Interviewer: The target is a DUF7674 domain-containing protein from an Alphaproteobacteria bacterium: MIDREYFISTILSEFPEFLEFWQEHLRYWDGEVRTVGIDVSAFSSFVISEISNMSKEKRQCVFALVEKSLNYGTEDIKAAVATQFLENLLNAESAKKIKAEDFIDFLQPESRKYCEAWDNFTGIKNN

The starting antibody Fv is: VH: QVQLVQSGAELKKPGASVKLSCKASGYTFYNGRDSWVKQATGQGLEWIGEIFPAVGYTYYNEKFKGRATLTADKSTSTAYMELRSLRSEDSAVYFCARYRFQEGFYIWGTGTTVTVSS VL: DIQMTQSPSSLSASVGDRVTITCKASDHILHTFAWYQQKPGQAPRLLISGDGSPATGVPSRFSGSGTGKDYTLTISSLQPEDFATYYCQQNFIYPYTFGGGTKVEIK

Co-folded model of the target and the binder:
């Protein structure tokens, strides 16, 4: 099972630039209980800010970890990746902070299925 | 060029401890994800544990939990594995290896032979 | 723990032969899988990673395939430098586990 510590540690290993962002996140929440969703949301904010500058390989890495987490994460990781990563990404696209072409072709099967269901529920078509 | 250079061979008595080092050279100065792997003579490969040096998180194979301790020194780009309460079955070559998500152990250290002899 | 069952444990082959080594995982590992080559006295070397592609600098005669639990390493035309021991490995979940190895020997 993929837990929060594995998810965050893998990101830190593959994206050294996330370390400073992560340390600021930890300082902000110092002394408070952080849910898994809070921590996954830190990663989605990082991706939203950086995705237009990411290489193809780095974007593939992001969405491979997301897909693995949807399939083999703990229940809290599965929920957080769906609601605090994929939905945040779709909301950022709707708000024009990122473009659909930045990420849409990198969505793997379960991620794509979730995004399509969410778009149908909200009535927003983002192909 | 990226290399993982390991410390030299160790000869120990049962009950002793050993601390092995694994120094990254080249431009792998970034945060790594370093595992340790055991290979006893005539046997296969066995994963001991992994460390994320940037945050100090460690994960251990249950077989070694309580006896193995992984640490890292970012200032010298060196990972360490300490193995305590040595037994004859701990005689093996110990490798460090750098892990990359989706790829596996894409860089291996040179190996350190540990011999535990009564 | 996910067990990796590798076969055969050894084989004899001639230069130019096609060699196939198999590895079965006890559970699905989502292509989070690797093949390594190890020569006597040396560290293992990554050959094939998750998607079945050769690692950087690995000759194209090495290829990997498989789905779910069943994975195959193929050497299309064995060369003198390919006589070694080969290991499969899952790196999907802790503890990471290796197959028992396949020693490829000259006939």
């Amino acid at each position: 099972m993929i837990d929060r510590e594995y998810f965050i540690s893998t990101i830190l290993s593959e994206f050294p630039e996330f370390l400073e962002f992560w340390q600021e996140h930890l300082r902000y929440w110092d002394g408070e209980v952080r849910t898994v969703g809070i921590d996954v949301s830190a990663f989605s904010s990082f991706v939203i800010s950086e995705i237009s500058n990411m290489s193809k390989e780095k974007r593939q890495c992001v969405f491979a970890l997301v897909e693995k987490s949807l399939n083999y994460g703990t229940e809290d990781i599965k929920a957080a990746v769906a609601t605090q990563f994929l939905e945040n990404l779709l909301n950022a696209e709707s708000a024009k902070k990122i473009k659909a072409e930045d990420f849409i072709d990198f969505l793997q099967p379960e991620s794509r299925k979730y995004c399509e269901a969410w778009d149908n529920f909200t009535g927003i078509k983002n192909n | 060029q990226v290399q993982l250079v390991q410390s030299g061979a160790e000869l120990k008595k049962p009950g002793a401890s050993v601390k092995l080092s694994c120094k990254a050279s080249g431009y792998t100065f970034y945060n790594g994800r370093d595992s340790w792997v055991k290979q006893a003579t005539g046997q296969g490969l066995e994963w001991i544990g992994e460390i994320f040096p940037a945050v100090g998180y460690t994960y251990y194979n249950e077989k070694f939990k309580g006896r193995a301790t992984l640490t890292a020194d970012k200032s010298t780009s060196t990972a360490y594995m300490e193995l305590r309460s040595l037994r004859s079955e701990d005689s093996a070559v110990y490798f460090c290896a750098r892990y990359r998500f989706q790829e596996g152990f894409y860089i291996w250290g040179t190996g350190t032979t540990v011999t535990v002899s009564s | 723990d996910i067990q990796m069952t590798q076969s055969p444990s050894s084989l004899s082959a001639s230069v130019g032969d096609r060699v196939t080594i198999t590895c079965k995982a006890s559970d699905h590992i989502l292509h989070t899988f690797a093949w390594y080559q190890q020569k006597p006295g040396q560290a293992p070397r990554l050959l094939i990673s998750g998607d079945g592609s050769p690692a950087t600098g690995v000759p194209s005669r090495f290829s990997g395939s498989g789905t779910g639990k069943d994975y195959t390493l193929t050497i299309s035309s064995l060369q003198p430098e390919d006589f070694a021991t080969y290991y499969c490995q899952q790196n999907f979940i802790y503890p990471y586990t290796f197959g028992g190895g396949t020693k490829v020997e000259i006939k």

Designer: All structures and binding changes discussed here are computed predictions, not laboratory measurements.

Interviewer: Number each chain sequentially, with H: for heavy, L: for light and no prefix for the target. Is the L:Ile93Asn variant a stronger binder than the starting design?

Designer: No, it is predicted to be weaker. L:Ile93 in CDR-L3 only grazes Met1, yet with asparagine the antibody has no reliable placement. So faint a contact does not explain the loss. The start remains the incumbent, our best design so far.

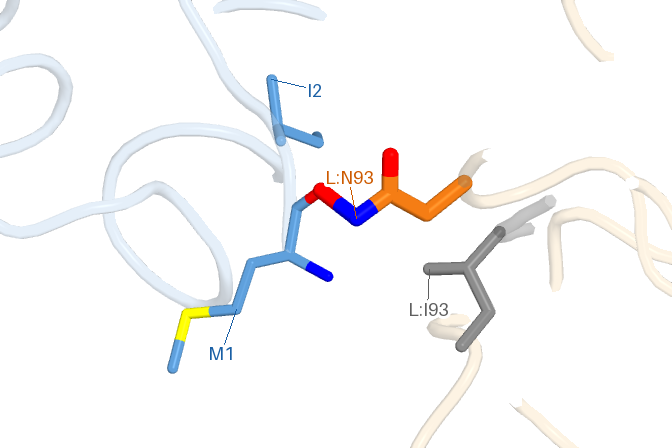
L:Ile93Asn is shown with Met1 and Ile2, the old side chain in gray, the new in orange and target residues in blue. In every panel, a dashed line is a polar contact in that particular model; some don't hold up in repeat predictions, and the text doesn't count them.

Interviewer: What would you expect H:Tyr59Trp to do to binding, if anything?

Designer: I would expect it to weaken binding. H:Tyr59 in CDR-H2 lightly brushes Glu5, Tyr6 and Ser9, and tryptophan leaves the docking uncertain. The larger ring may fit poorly, or the tyrosine hydroxyl may matter.

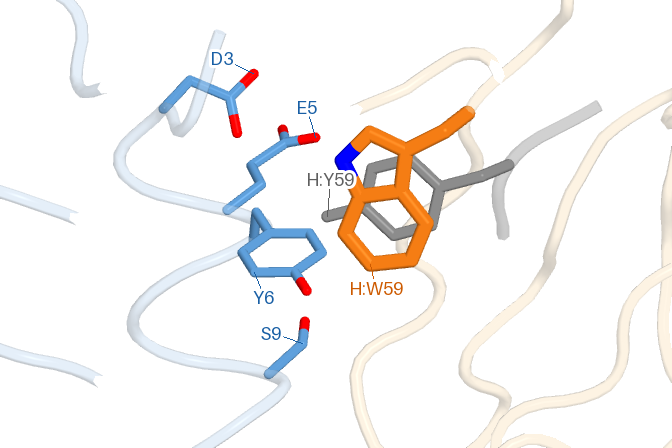
H:Tyr59Trp is shown with Asp3, Glu5, Tyr6 and Ser9.

Interviewer: Give me a call on H:Val55Ile, H:Tyr99Arg and L:Phe92Asn together: keep, cut, or indifferent?

Designer: Cut; predicted binding worsens, and no convincing complex emerges. H:Val55 just reaches Leu12 and H:Tyr99 has no consistent partner, but L:Phe92 lies against Lys68 and Tyr72, its backbone hydrogen-bonding to Lys68. Losing that ring is a plausible cause, though it is not tested alone.

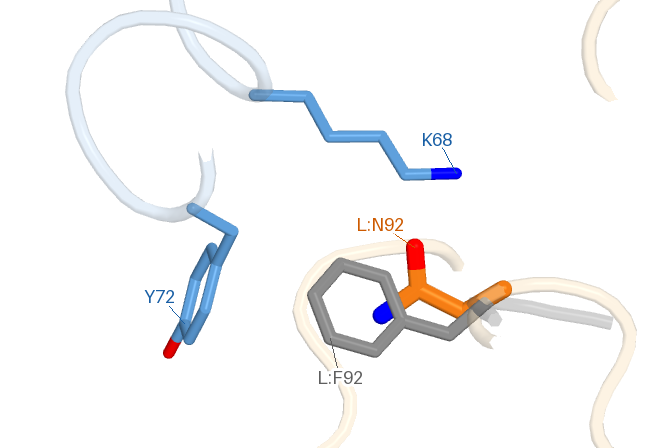
L:Phe92Asn, overlaid on the earlier design's pose, is shown with Lys68 and Tyr72.

Interviewer: If you tried H:Asn31Leu, H:Arg33Trp and L:Tyr94Phe, what would you anticipate?

Designer: An improvement in predicted binding, making this the incumbent. In CDR-H1, H:Leu31 rests on Pro16 and Leu19, where asparagine only skims the surface. H:Trp33 gives up arginine's Ser13 contact and hydrogen bond to Thr10, and covers Tyr6 and Ser9. L:Phe94 stays against Tyr6.

Elsewhere, H:Tyr59 gains a hydrogen bond to Asp3, and H:Arg100 takes over from H:Phe101 at Glu14. Burying more nonpolar surface may help, but the credit belongs to the set.

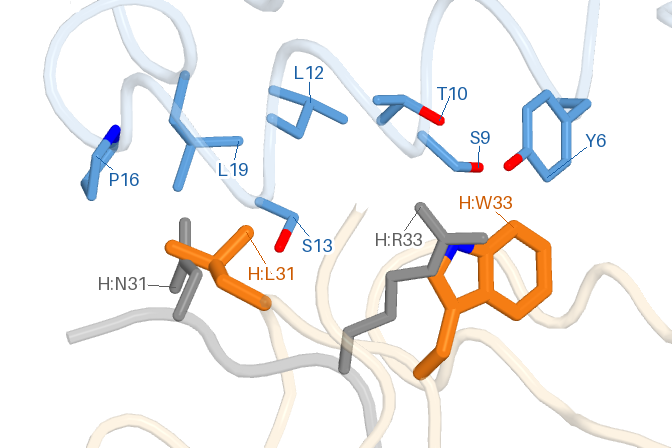
H:Arg33Trp and H:Asn31Leu are shown with Tyr6, Ser9, Thr10, Pro16 and Leu19.

Interviewer: Is the variant with H:Leu31Gln, H:Phe101Asp and H:Gln102Ile a stronger binder than the incumbent?

Designer: No, far weaker in the prediction, with no dependable pose. H:Phe101 in CDR-H3 sits among Thr10, Cys61, Ala64, Leu65 and Lys68, with H:Gln102 beside Ala64. Burying aspartate in that largely nonpolar pocket is probably costly, and glutamine may suit Pro16 and Leu19 less than H:Leu31 does.

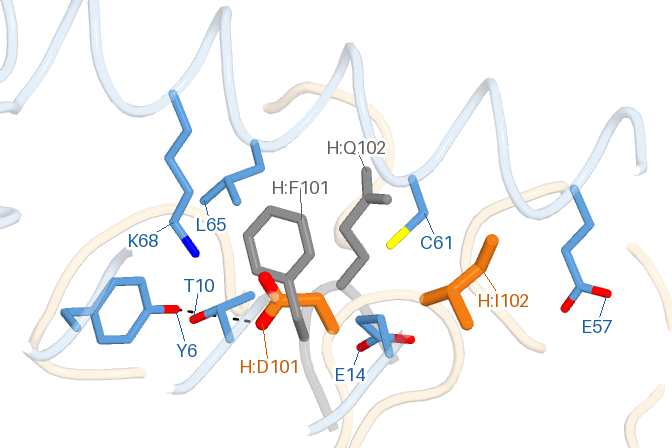
H:Phe101Asp and H:Gln102Ile are shown with Thr10, Glu14, Cys61, Leu65 and Lys68.

Interviewer: What would you expect from H:Trp33Leu, H:Phe52Tyr and H:Tyr59Arg?

Designer: Much weaker predicted binding. In the incumbent, H:Trp33 covers Tyr6 and Ser9, H:Phe52 meets Ser9, Leu12 and Ser13, and H:Tyr59 hydrogen-bonds to Asp3 and the Tyr6 backbone. Changing all these aromatics probably disrupts their fit along the helix, but the variant's placement is too uncertain to show how.

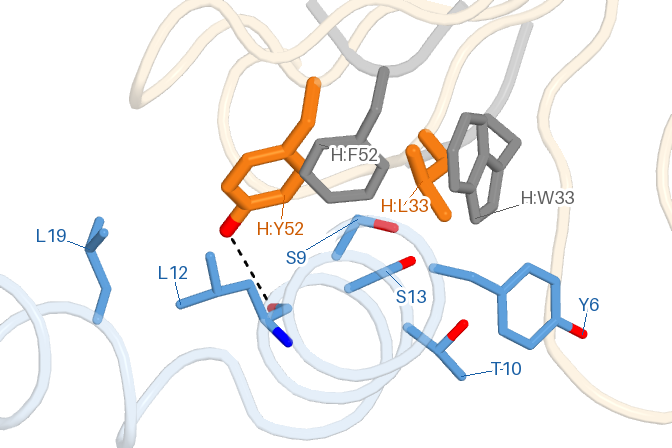
H:Phe52Tyr and H:Trp33Leu are shown with Tyr6, Ser9, Leu12 and Ser13.

Interviewer: Your call on H:Trp33Arg alone: keep, cut, or indifferent?

Designer: Cut; computed binding worsens sharply, and the antibody finds no settled position. This reversion isolates the tryptophan, whose broad ring seems to suit Tyr6 and Ser9 better than a flexible, charged chain. Arginine does dock in the starting design, so its effect apparently depends on the surrounding residues.

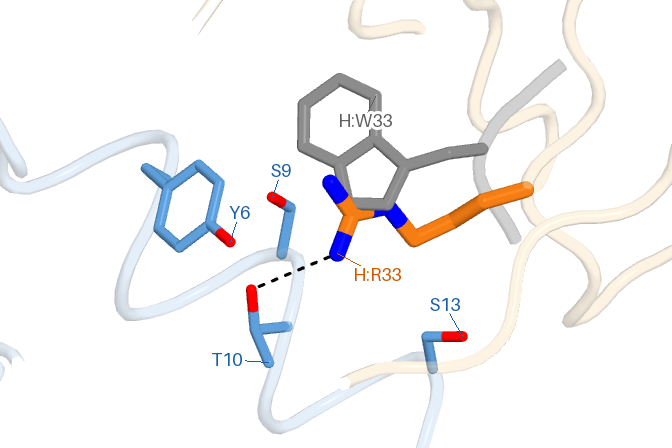
H:Trp33Arg is shown with Tyr6, Ser9, Thr10 and Ser13.

Interviewer: If you tried H:Tyr57Val, what outcome would you anticipate?

Designer: A large predicted improvement, and a new incumbent. Either side chain at this CDR-H2 position touches Glu5, so the differences lie elsewhere. H:Val55 now meets Glu5, H:Phe101 trades Lys68 for Glu14, and L:Ile93 reaches Tyr72, while H:Leu31 leaves Pro16 and H:Gln102 eases off Ala64. My inference is that the smaller residue lets the whole antibody settle differently.

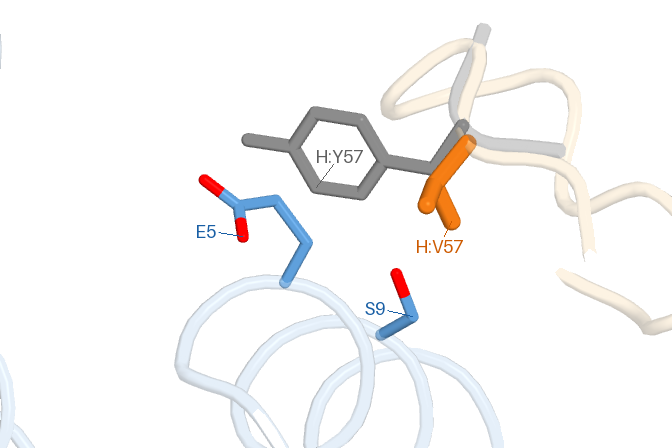
H:Tyr57Val is shown with Glu5 and Ser9.

Interviewer: Does combining H:Val55Asn, H:Gln102Leu and L:His31Leu give a stronger binder than the incumbent?

Designer: Yes, stronger as modelled, and all three carry forward. H:Asn55 exchanges valine's Glu5 contact for a hydrogen bond to Ser9. H:Leu102 presses on Cys61 and Ala64, which glutamine only grazes. In CDR-L1, L:Leu31 reaches Ala64 and Lys68, whereas histidine has no stable partner. H:Trp33 also gains a hydrogen bond to Thr10. Matching an amide to a hydroxyl and leucines to a nonpolar patch makes chemical sense, though their shares are unknown.

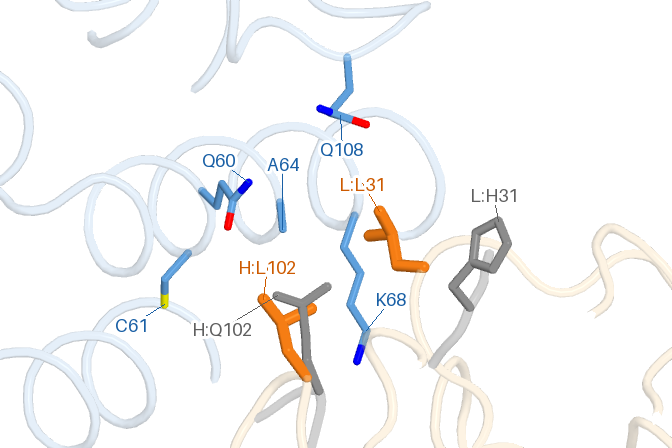
H:Gln102Leu and L:His31Leu are shown with Gln60, Cys61, Ala64 and Lys68.

Interviewer: What would you expect H:Tyr99Phe, H:Phe101Tyr and L:Leu31Met to do?

Designer: I would expect them to weaken binding greatly. H:Phe99 loses tyrosine's faint contacts with Tyr6 and Lys68, and L:Met31 meets Gln60 instead of Ala64 and Lys68. H:Tyr101 keeps the pocket contacts and even adds a hydrogen bond to the Ala64 backbone. Burying its hydroxyl may cost more than that bond repays, or the other replacements may be responsible.

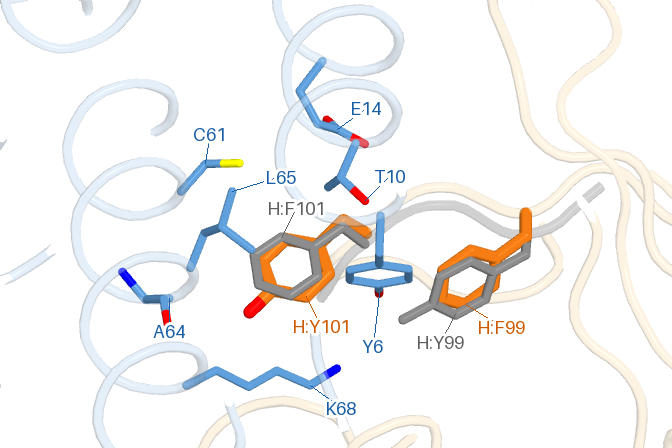
H:Phe101Tyr and H:Tyr99Phe are shown with Tyr6, Glu14, Ala64, Leu65 and Lys68.

Interviewer: Keep, cut, or indifferent on H:Phe101Leu, L:Leu30Gln and L:Ile93Asn?

Designer: Keep; predicted binding improves, and this becomes the incumbent. H:Leu101 holds the pocket contacts except Ala64, so a ring seems unnecessary. L:Gln30 meets Glu67 and Pro109 in place of Asn71, and H:Tyr99 gains hydrogen bonds to Tyr6 and Lys68. L:Asn93, like the isoleucine it replaces, touches Tyr72. That replacement is unfavorable alone in the starting design; here it may be tolerated or simply outweighed.

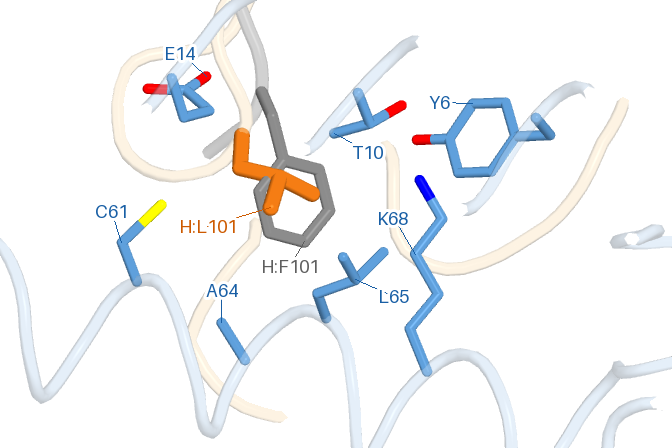
H:Phe101Leu is shown with Thr10, Glu14, Cys61, Leu65 and Lys68.

Interviewer: What would you anticipate from H:Tyr30Thr, H:Arg100Gly and L:Asn91Ser?

Designer: Essentially no predicted change, so the incumbent stays. Neither H:Tyr30 nor its replacement engages the target steadily, and L:Ser91 preserves a backbone hydrogen bond to Lys68. H:Gly100 loses the salt bridge to Glu14 but also removes a positive charge near Lys58, effects that may cancel. H:Tyr99 loses its hydrogen bonds while L:Tyr96 gains one to Tyr6.

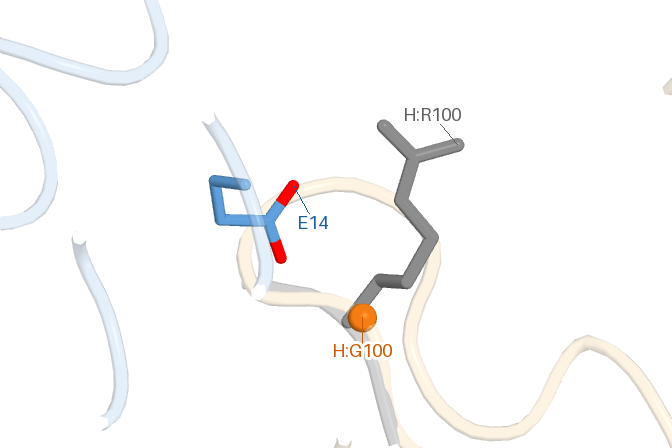
H:Arg100Gly is shown with Glu14.

Interviewer: Is the variant with H:Gly32Asn, H:Tyr59His and H:Leu102Tyr stronger than the incumbent?

Designer: No, it is computed to be weaker. H:His59 keeps the hydrogen bond to Asp3 and still touches Tyr6, but loses the packing against Asp3 and the bond to the Tyr6 backbone. H:Tyr102 retains Gln60 but not Cys61, while H:Asn32, like glycine, just brushes Ser13. Histidine's shorter reach or tyrosine's bulk could be the cause.

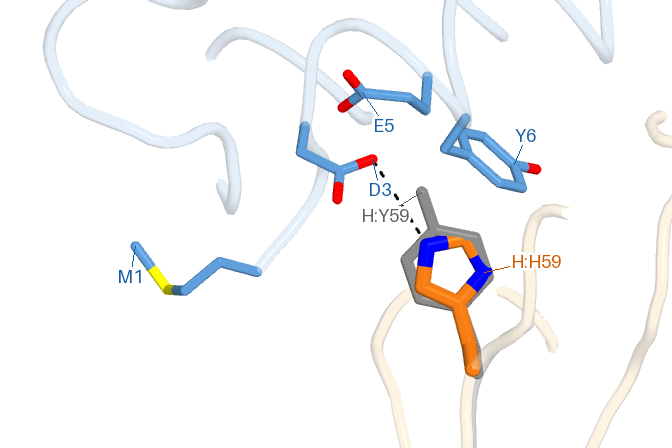
H:Tyr59His is shown with Met1, Asp3, Glu5 and Tyr6.

Interviewer: What would you expect H:Asp34Leu, L:Phe92Tyr and L:Asn93Leu to do to binding?

Designer: The prediction is a severe weakening. L:Tyr92 keeps Lys68 and Tyr72 and hydrogen-bonds to Asn71, but no longer nestles against Glu67 or Asn71. L:Leu93 still meets Tyr72. Elsewhere, H:Tyr99 loses its hydrogen bonds and H:Tyr59 its packing against Asp3. Neither H:Asp34 nor its replacement holds the target, so any effect there is presumably indirect. The contacts do not single out a cause.

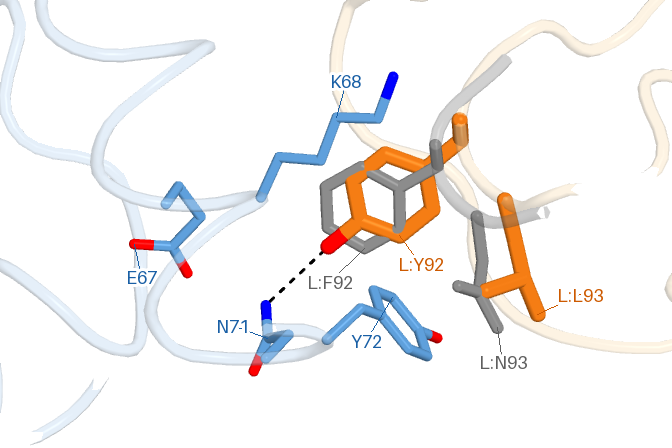
L:Phe92Tyr and L:Asn93Leu are shown with Glu67, Lys68, Asn71 and Tyr72.

Interviewer: Which design comes out best overall?

Designer: The incumbent completed by H:Phe101Leu, L:Leu30Gln and L:Ile93Asn. It also carries H:Asn31Leu, H:Arg33Trp, H:Val55Asn, H:Tyr57Val, H:Gln102Leu, L:His31Leu and L:Tyr94Phe. Its interface is confidently modelled, and its predicted binding is far better than the start's.

Its sequence is: VH: QVQLVQSGAELKKPGASVKLSCKASGYTFYLGWDSWVKQATGQGLEWIGEIFPANGVTYYNEKFKGRATLTADKSTSTAYMELRSLRSEDSAVYFCARYRLLEGFYIWGTGTTVTVSS VL: DIQMTQSPSSLSASVGDRVTITCKASDHIQLTFAWYQQKPGQAPRLLISGDGSPATGVPSRFSGSGTGKDYTLTISSLQPEDFATYYCQQNFNFPYTFGGGTKVEIK

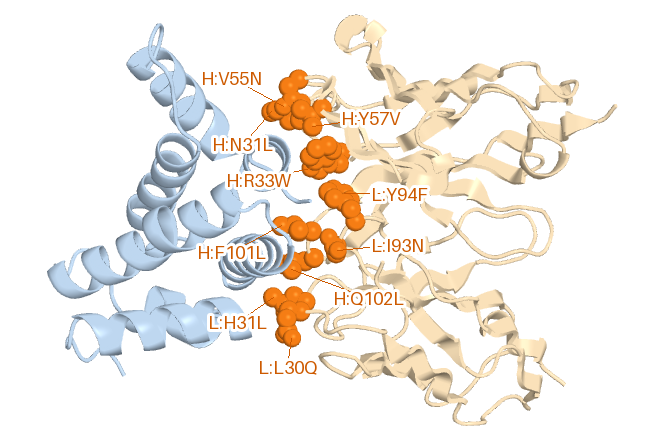
The whole final complex is shown with the target pale blue, the binder pale orange and side chains that differ from the start as orange spheres.

Interviewer: What does this target want from a binder?

Designer: Along the helix from Glu5 to Ser13, the predictions favor aromatic cover from H:Trp33, H:Phe52, H:Tyr59 and L:Phe94, with small H:Val57 beside Glu5 and polar H:Asn55 at Ser9. Single replacements support H:Trp33, H:Val57 and H:Tyr59; the rest is inferred from grouped changes.

Around Cys61, Ala64 and Leu65, they favor nonpolar side chains: H:Leu101, H:Leu102 and L:Leu31. Farther along, they keep L:Phe92 against Lys68 and Tyr72, with H:Tyr99 bridging Tyr6 and Lys68.

They disfavor arginine in place of H:Trp33, tyrosine in place of H:Val57, and every tested replacement of H:Tyr59. More tentatively, they argue against a charge or hydroxyl in the H:Leu101 pocket and against more polar substitutes for L:Phe92, even when these add a hydrogen bond.